# Mutating a minibinder against an enoyl-CoA hydratase

The target is a bacterial (R)-specific enoyl-CoA hydratase.

Target sequence: MLLGKKRKLGRKLTEIQVGEKLELTEKIEDKDLLLYLGLTNDANPLYIQHDYASQTPFKKPIVPSIMLTGIITSAVSKYLPGPGSHIISQDIAFPKPVYHYATIQFLFEVAEVNDEDHSIVMNILGTDDNQQTVIKGSITVCPPHRLEPMESSALENF

Starting binder sequence: SRQQDESDDIVMIQAGLFNEVYKLMARGEYGKAETLALGMRKGLNEAIAKIDPEYNRMLKAAREAVDELLAEARAQKAAQ

All structures and binding effects here are computed, not measured.

## Polar contacts on helices 1 and 3

The first candidate changes the binder's R to M at position 57. In this model, it appears to bind worse than the reference, meaning the best design so far, here the starting sequence. R57, on helix 3, forms a salt bridge with the target's D30, and both touches and hydrogen-bonds to the target's Y101. Methionine is long but lacks arginine's charge and hydrogen-bond donors, which may explain the loss. The candidate cannot be placed reliably on the target, so its own contacts are unknown.

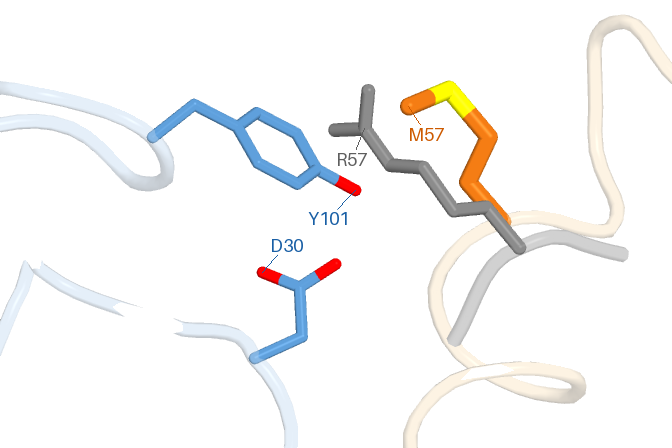
R to M at position 57, with the old side chain in gray, the new one in orange and the target's D30 and Y101 in blue. The close-ups each come from a single predicted structure, whose polar contacts are dashed; only those that persist from model to model count as bonds in the text.

Mutating D to E at position 8 yields a binder predicted to grip the target less firmly than the reference. D8, on helix 1, lies against the target's I48, Q49 and H50, with hydrogen bonds to Q49 and to both the backbone and side chain of H50. No dependable pose emerges for the candidate. Since glutamate keeps the charge, its extra carbon plausibly puts the carboxylate out of register with these partners.

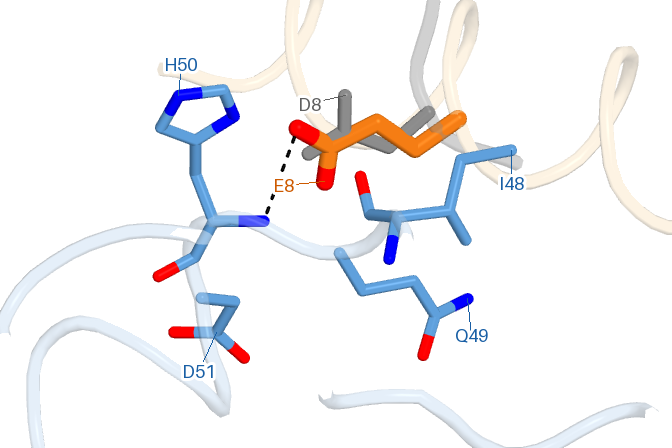
D to E at position 8, beside the target's I48, Q49, H50 and D51.

A charge reversal, E to R at position 64, weakens predicted binding. The binder's E64 rests against the target's K31, so arginine would bring one positive charge close to another. Repulsion is a reasonable inference, although the new arrangement is uncertain.

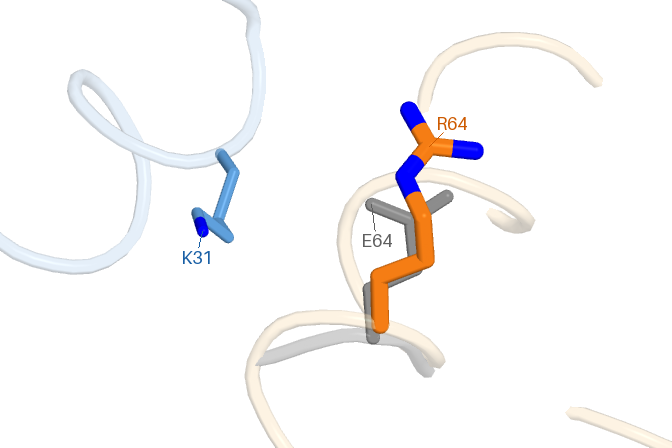
E to R at position 64, with the target's K31.

In the model, A to I at position 62 appears to leave the binder worse at binding. A62, on helix 3, only grazes the target's L34. A larger hydrophobic residue can improve such a contact if there is space to fill. This candidate finds no convincing pose, and the result suggests that the space may be lacking.

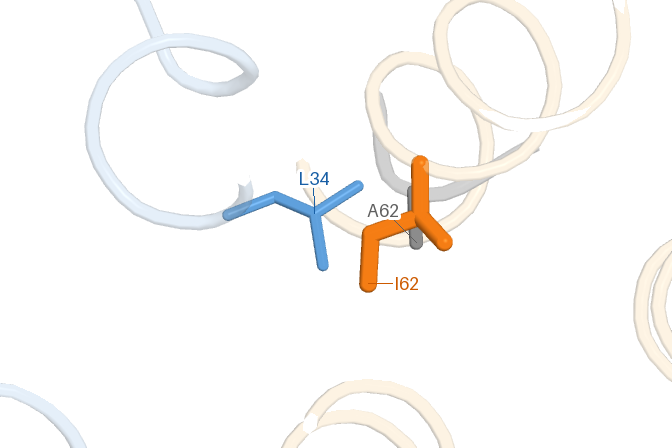
A to I at position 62, with the target's L34.

Changing Q to N at position 4 gives a binder expected to hold the target far less firmly. The binder's Q4 leans on the target's H50. Asparagine has the same amide on a shorter stem and may fail to reach, but without a trustworthy pose, the contacts do not explain so large a drop.

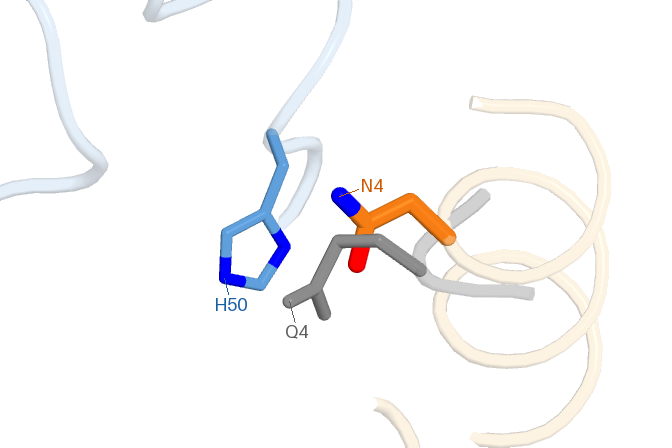
Q to N at position 4, with the target's H50.

## Helix 3 and the loop before it

A loop mutation, E to R at position 54, weakens computed binding. The binder's E54 has no stable contact with the target, and the candidate's placement is unresolved, so the contacts offer no explanation.

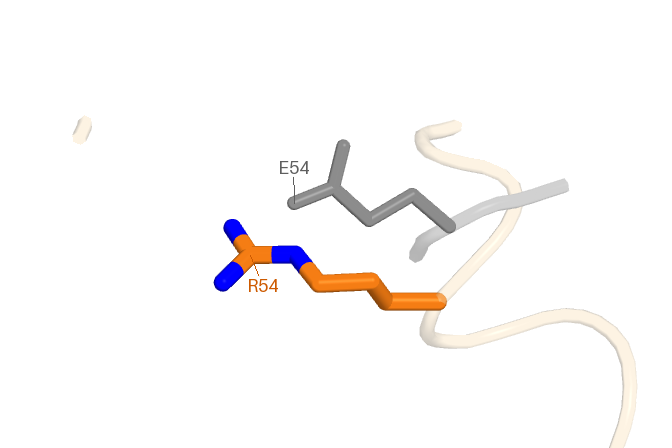
E to R at position 54, with the candidate laid onto the reference's pose and no target residue near enough to draw.

With A to V at position 62, the modelled binder appears worse at binding the target. Valine is smaller than isoleucine, yet again no reliable pose results. Both branch close to the backbone and suit a helix less well than alanine, so either crowding near the target's L34 or a less stable helix could be responsible.

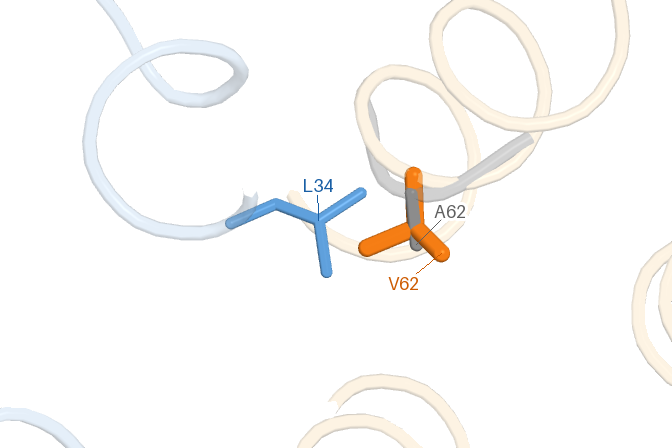
A to V at position 62, with the target's L34.

Mutating M to H at position 58 yields a looser predicted grip than the reference's. The binder's M58 nestles against the target's D30 and L34. The model cannot say where histidine settles, but a rigid, polar ring is probably a poor substitute for a flexible, hydrophobic chain beside leucine. The starting sequence remains the reference.

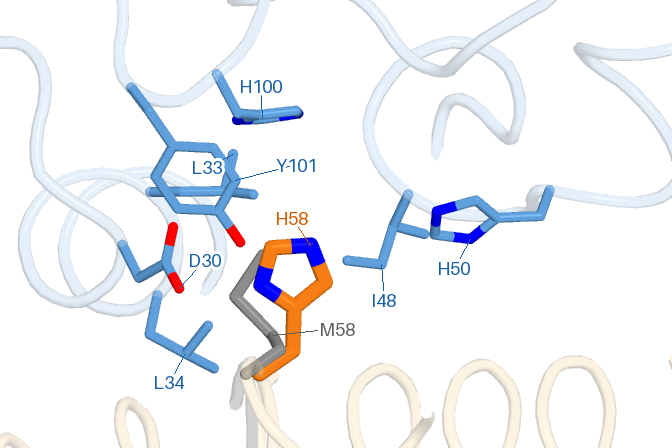
M to H at position 58, among target residues including D30, L34, H100 and Y101.

## Along helix 1 and across to the target's K31

A conservative mutation, Y to F at position 22, strengthens predicted binding, and this candidate becomes the reference. Both rings lie against the target's G38 and L39, and the binder's A65 now also touches the target's K31. Glycine has no side chain, so it leaves a flat patch on the target's helix that suits an aromatic ring. The tyrosine hydroxyl makes no hydrogen bond to the target, and removing it may lower the cost of shielding the ring from water.

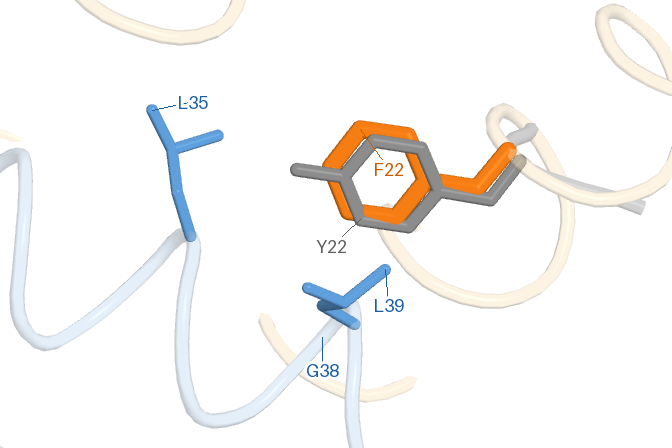
Y to F at position 22, facing the target's L35, G38 and L39.

In this model, D to H at position 5 appears to make the binder worse than the new reference. The binder's D5 sits near the like-charged D51 of the target, and histidine replaces that pairing with a hydrogen bond. Elsewhere, however, the binder's R57 loses its hydrogen bond to the target's Y101. The local gain may be outweighed by a shift in the wider interface, and D5 stays.

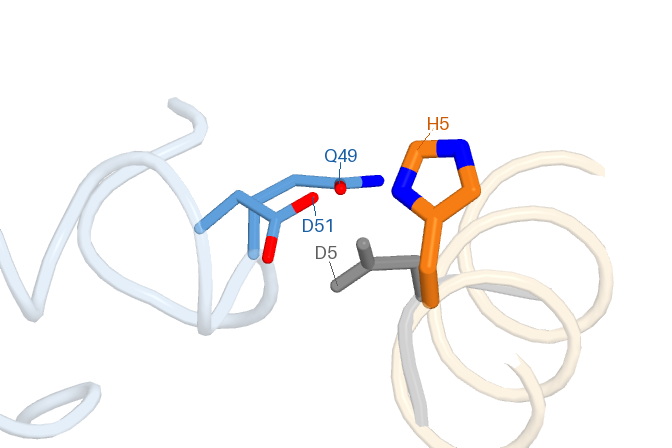
D to H at position 5, near the target's Q49 and D51.

Changing E to N at position 68 produces a binder predicted to hold on less tightly. The binder's E68 lies along the target's K31 and forms a salt bridge with it. Asparagine keeps no lasting target contact, and the binder's A65 also loses touch with K31. A short, polar side chain seems unable to engage this lysine, though this candidate alone cannot separate lost packing from lost charge.

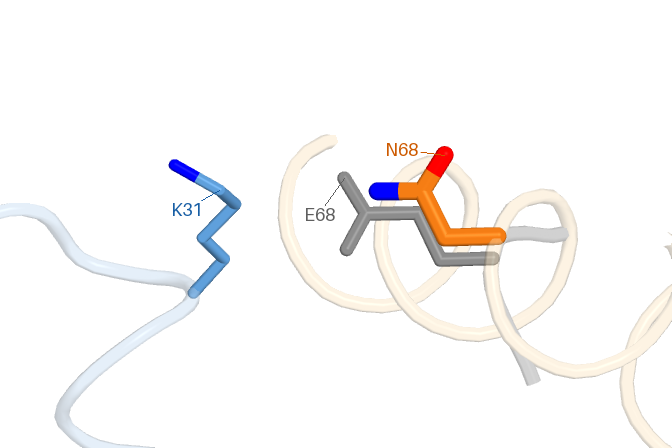
E to N at position 68, with the target's K31.

## The hydrophobic patch around the target's L34 and I48

A step up in size, A to I at position 15, greatly strengthens predicted binding. The candidate, which carries both I15 and F22, becomes the reference. On helix 1, A15 merely brushes the target's L37 and G38, whereas isoleucine fits against its L34, L37 and I48. The binder's L69 also gains contact with the target's L35, while the binder's N19 and A65 lose their packing against G38 and K31, respectively.

The likely reason is that isoleucine fills a hydrophobic space that alanine leaves open. The same substitution is unfavorable at position 62, so a light alanine contact does not by itself show that there is room to grow.

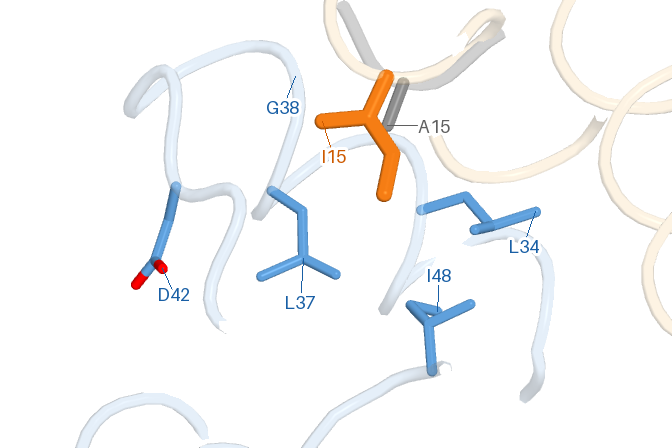
A to I at position 15, among the target's L34, L37, G38, D42 and I48.

In the model, A to W at position 62 appears to leave the binder far worse at binding. Tryptophan makes fuller contact with the target's L34 than alanine does, but the binder's I15 loses both L34 and I48, and its E68 no longer lies against the target's K31. New contacts from the binder's D5, I15 and N19 to the target's D51, N41 and L39 backbone, respectively, do not compensate. The large ring seems to displace better packing. Together with isoleucine and valine, it suggests that position 62 needs to stay small.

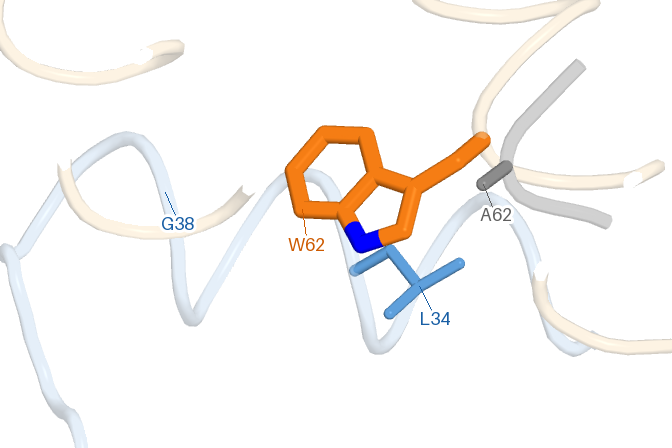
A to W at position 62, with the target's L34 and G38.

Mutating D to H at position 8 yields a binder with a far weaker computed grip than the reference. Histidine still touches the target's I48 and Q49, but the hydrogen bonds to H50 vanish. Neighbors on the binder suffer too: Q4 parts from H50, V11 parts from I48, and D9 loses a hydrogen bond to Q49. Farther away, the binder's E68 comes near the like-charged D32 of the target. Since glutamate also fares worse, this site probably depends on both the length and the hydrogen-bonding chemistry of aspartate.

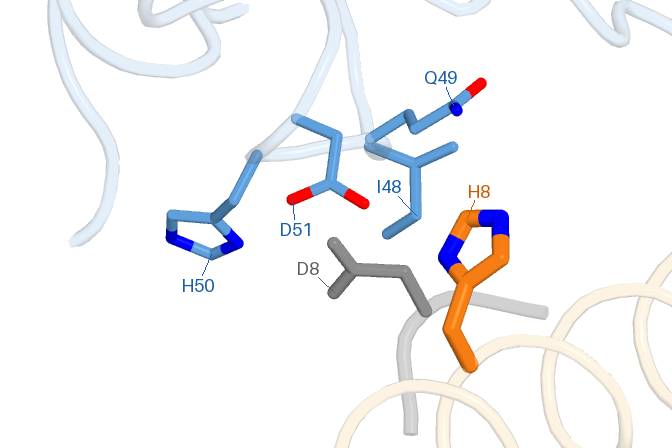
D to H at position 8, beside the target's I48, Q49, H50 and D51.

## The target helix from K31 to L39

A shorter acid, from E to D at position 64, leaves predicted binding about as it is, and the reference keeps E64. Aspartate only skims the target's K31, where glutamate rests against it. Given the loss with arginine, avoiding a positive charge may matter more here than close packing.

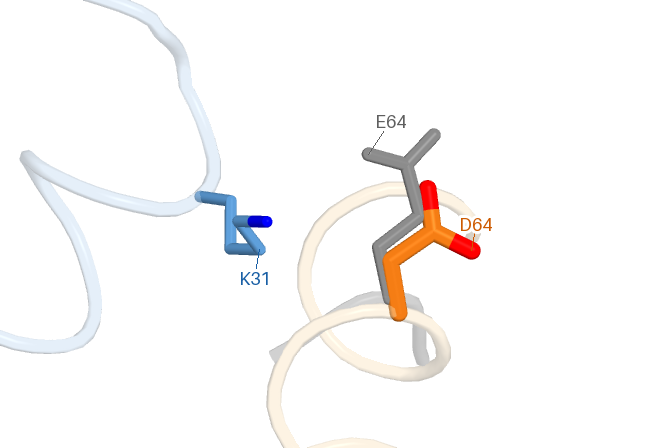
E to D at position 64, with the target's K31.

In this model, F to V at position 22 appears to make a poorer binder. In the reference, F22 spans the target's L35, G38 and L39, while valine scarcely reaches L39. Hydrophobicity alone seems insufficient: the position apparently benefits from a broad ring, preferably without tyrosine's hydroxyl.

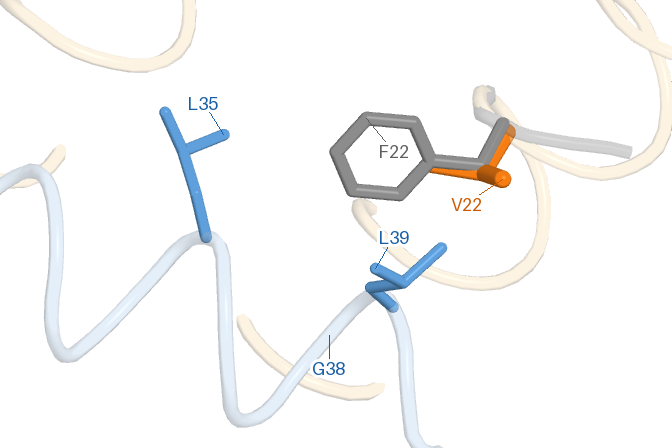
F to V at position 22, facing the target's L35, G38 and L39.

Changing E to I at position 68 gives a binder expected to grip about as firmly as the reference, which stays in place. Isoleucine gives up the salt bridge but still lies against the target's K31. Lysine has a long hydrocarbon stem beneath its charged tip, and nonpolar contact there may stand in for the charge pairing.

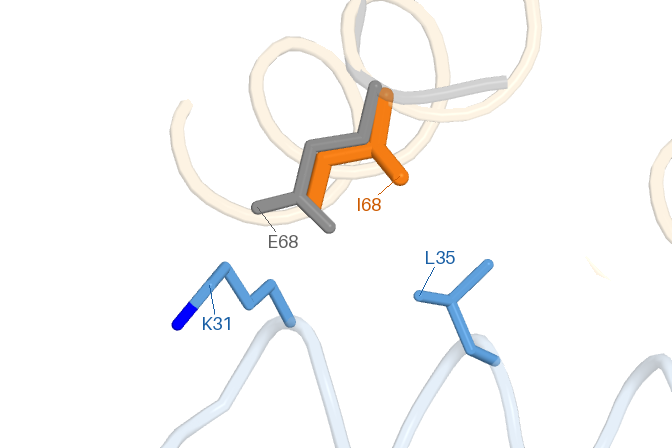
E to I at position 68, with the target's K31 and L35.

Another nonpolar substitution, E to V at position 68, leaves modelled binding essentially unchanged and is not carried forward. Valine also keeps contact with the target's K31 without a salt bridge. Of the residues tried here, only asparagine loses that contact, and only asparagine fares worse, which suggests that the contact matters more than the charge.

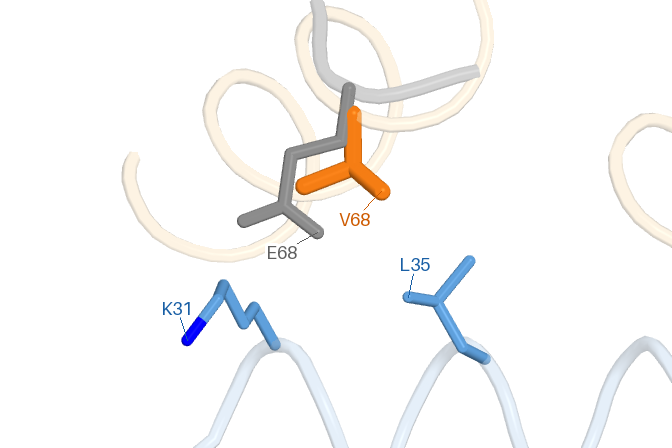
E to V at position 68, with the target's K31 and L35.

## The whole interface

The best design overall carries two mutations, A to I at position 15 and Y to F at position 22. It is predicted to bind far better than the start, and its interface is modelled with confidence.

Final binder sequence: SRQQDESDDIVMIQIGLFNEVFKLMARGEYGKAETLALGMRKGLNEAIAKIDPEYNRMLKAAREAVDELLAEARAQKAAQ

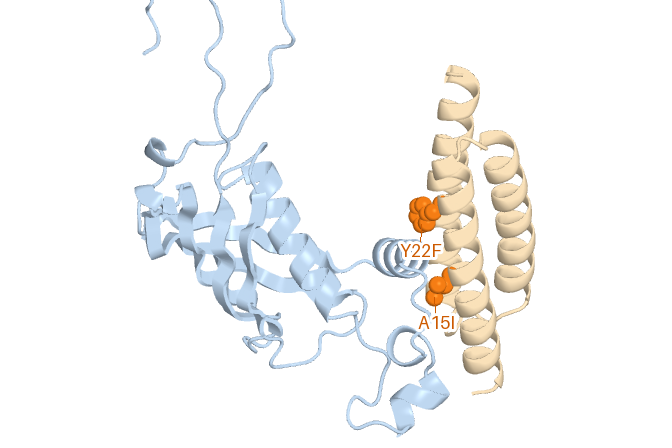
The final complex, with the target in pale blue, the binder in pale orange and the side chains that differ from the start as orange spheres.

The predictions favor a binder that covers the target's hydrophobic surface with side chains of well-matched size. On helix 1, that means isoleucine at position 15, reaching the target's L34, L37 and I48, and phenylalanine at position 22, lying over its L35, G38 and L39. Near the target's H50, they favor a precise polar fit from Q4 and D8, where even a one-carbon change in length is costly. The binder's V11, M12, N19, A61, A65 and L69 also line the interface, but their preferences are untested.

On helix 3, the predictions favor R57 beside the target's D30 and Y101, the flexible M58 against its L34, and a small alanine at position 62. Around the target's K31 there is more freedom: either acid serves at position 64, and glutamate, isoleucine or valine maintains contact at position 68. The changes to avoid in the binder are added bulk at 62, arginine at 54 or 64, histidine at 5, 8 or 58, methionine at 57, asparagine at 4 or 68, and a small side chain in place of the ring at 22.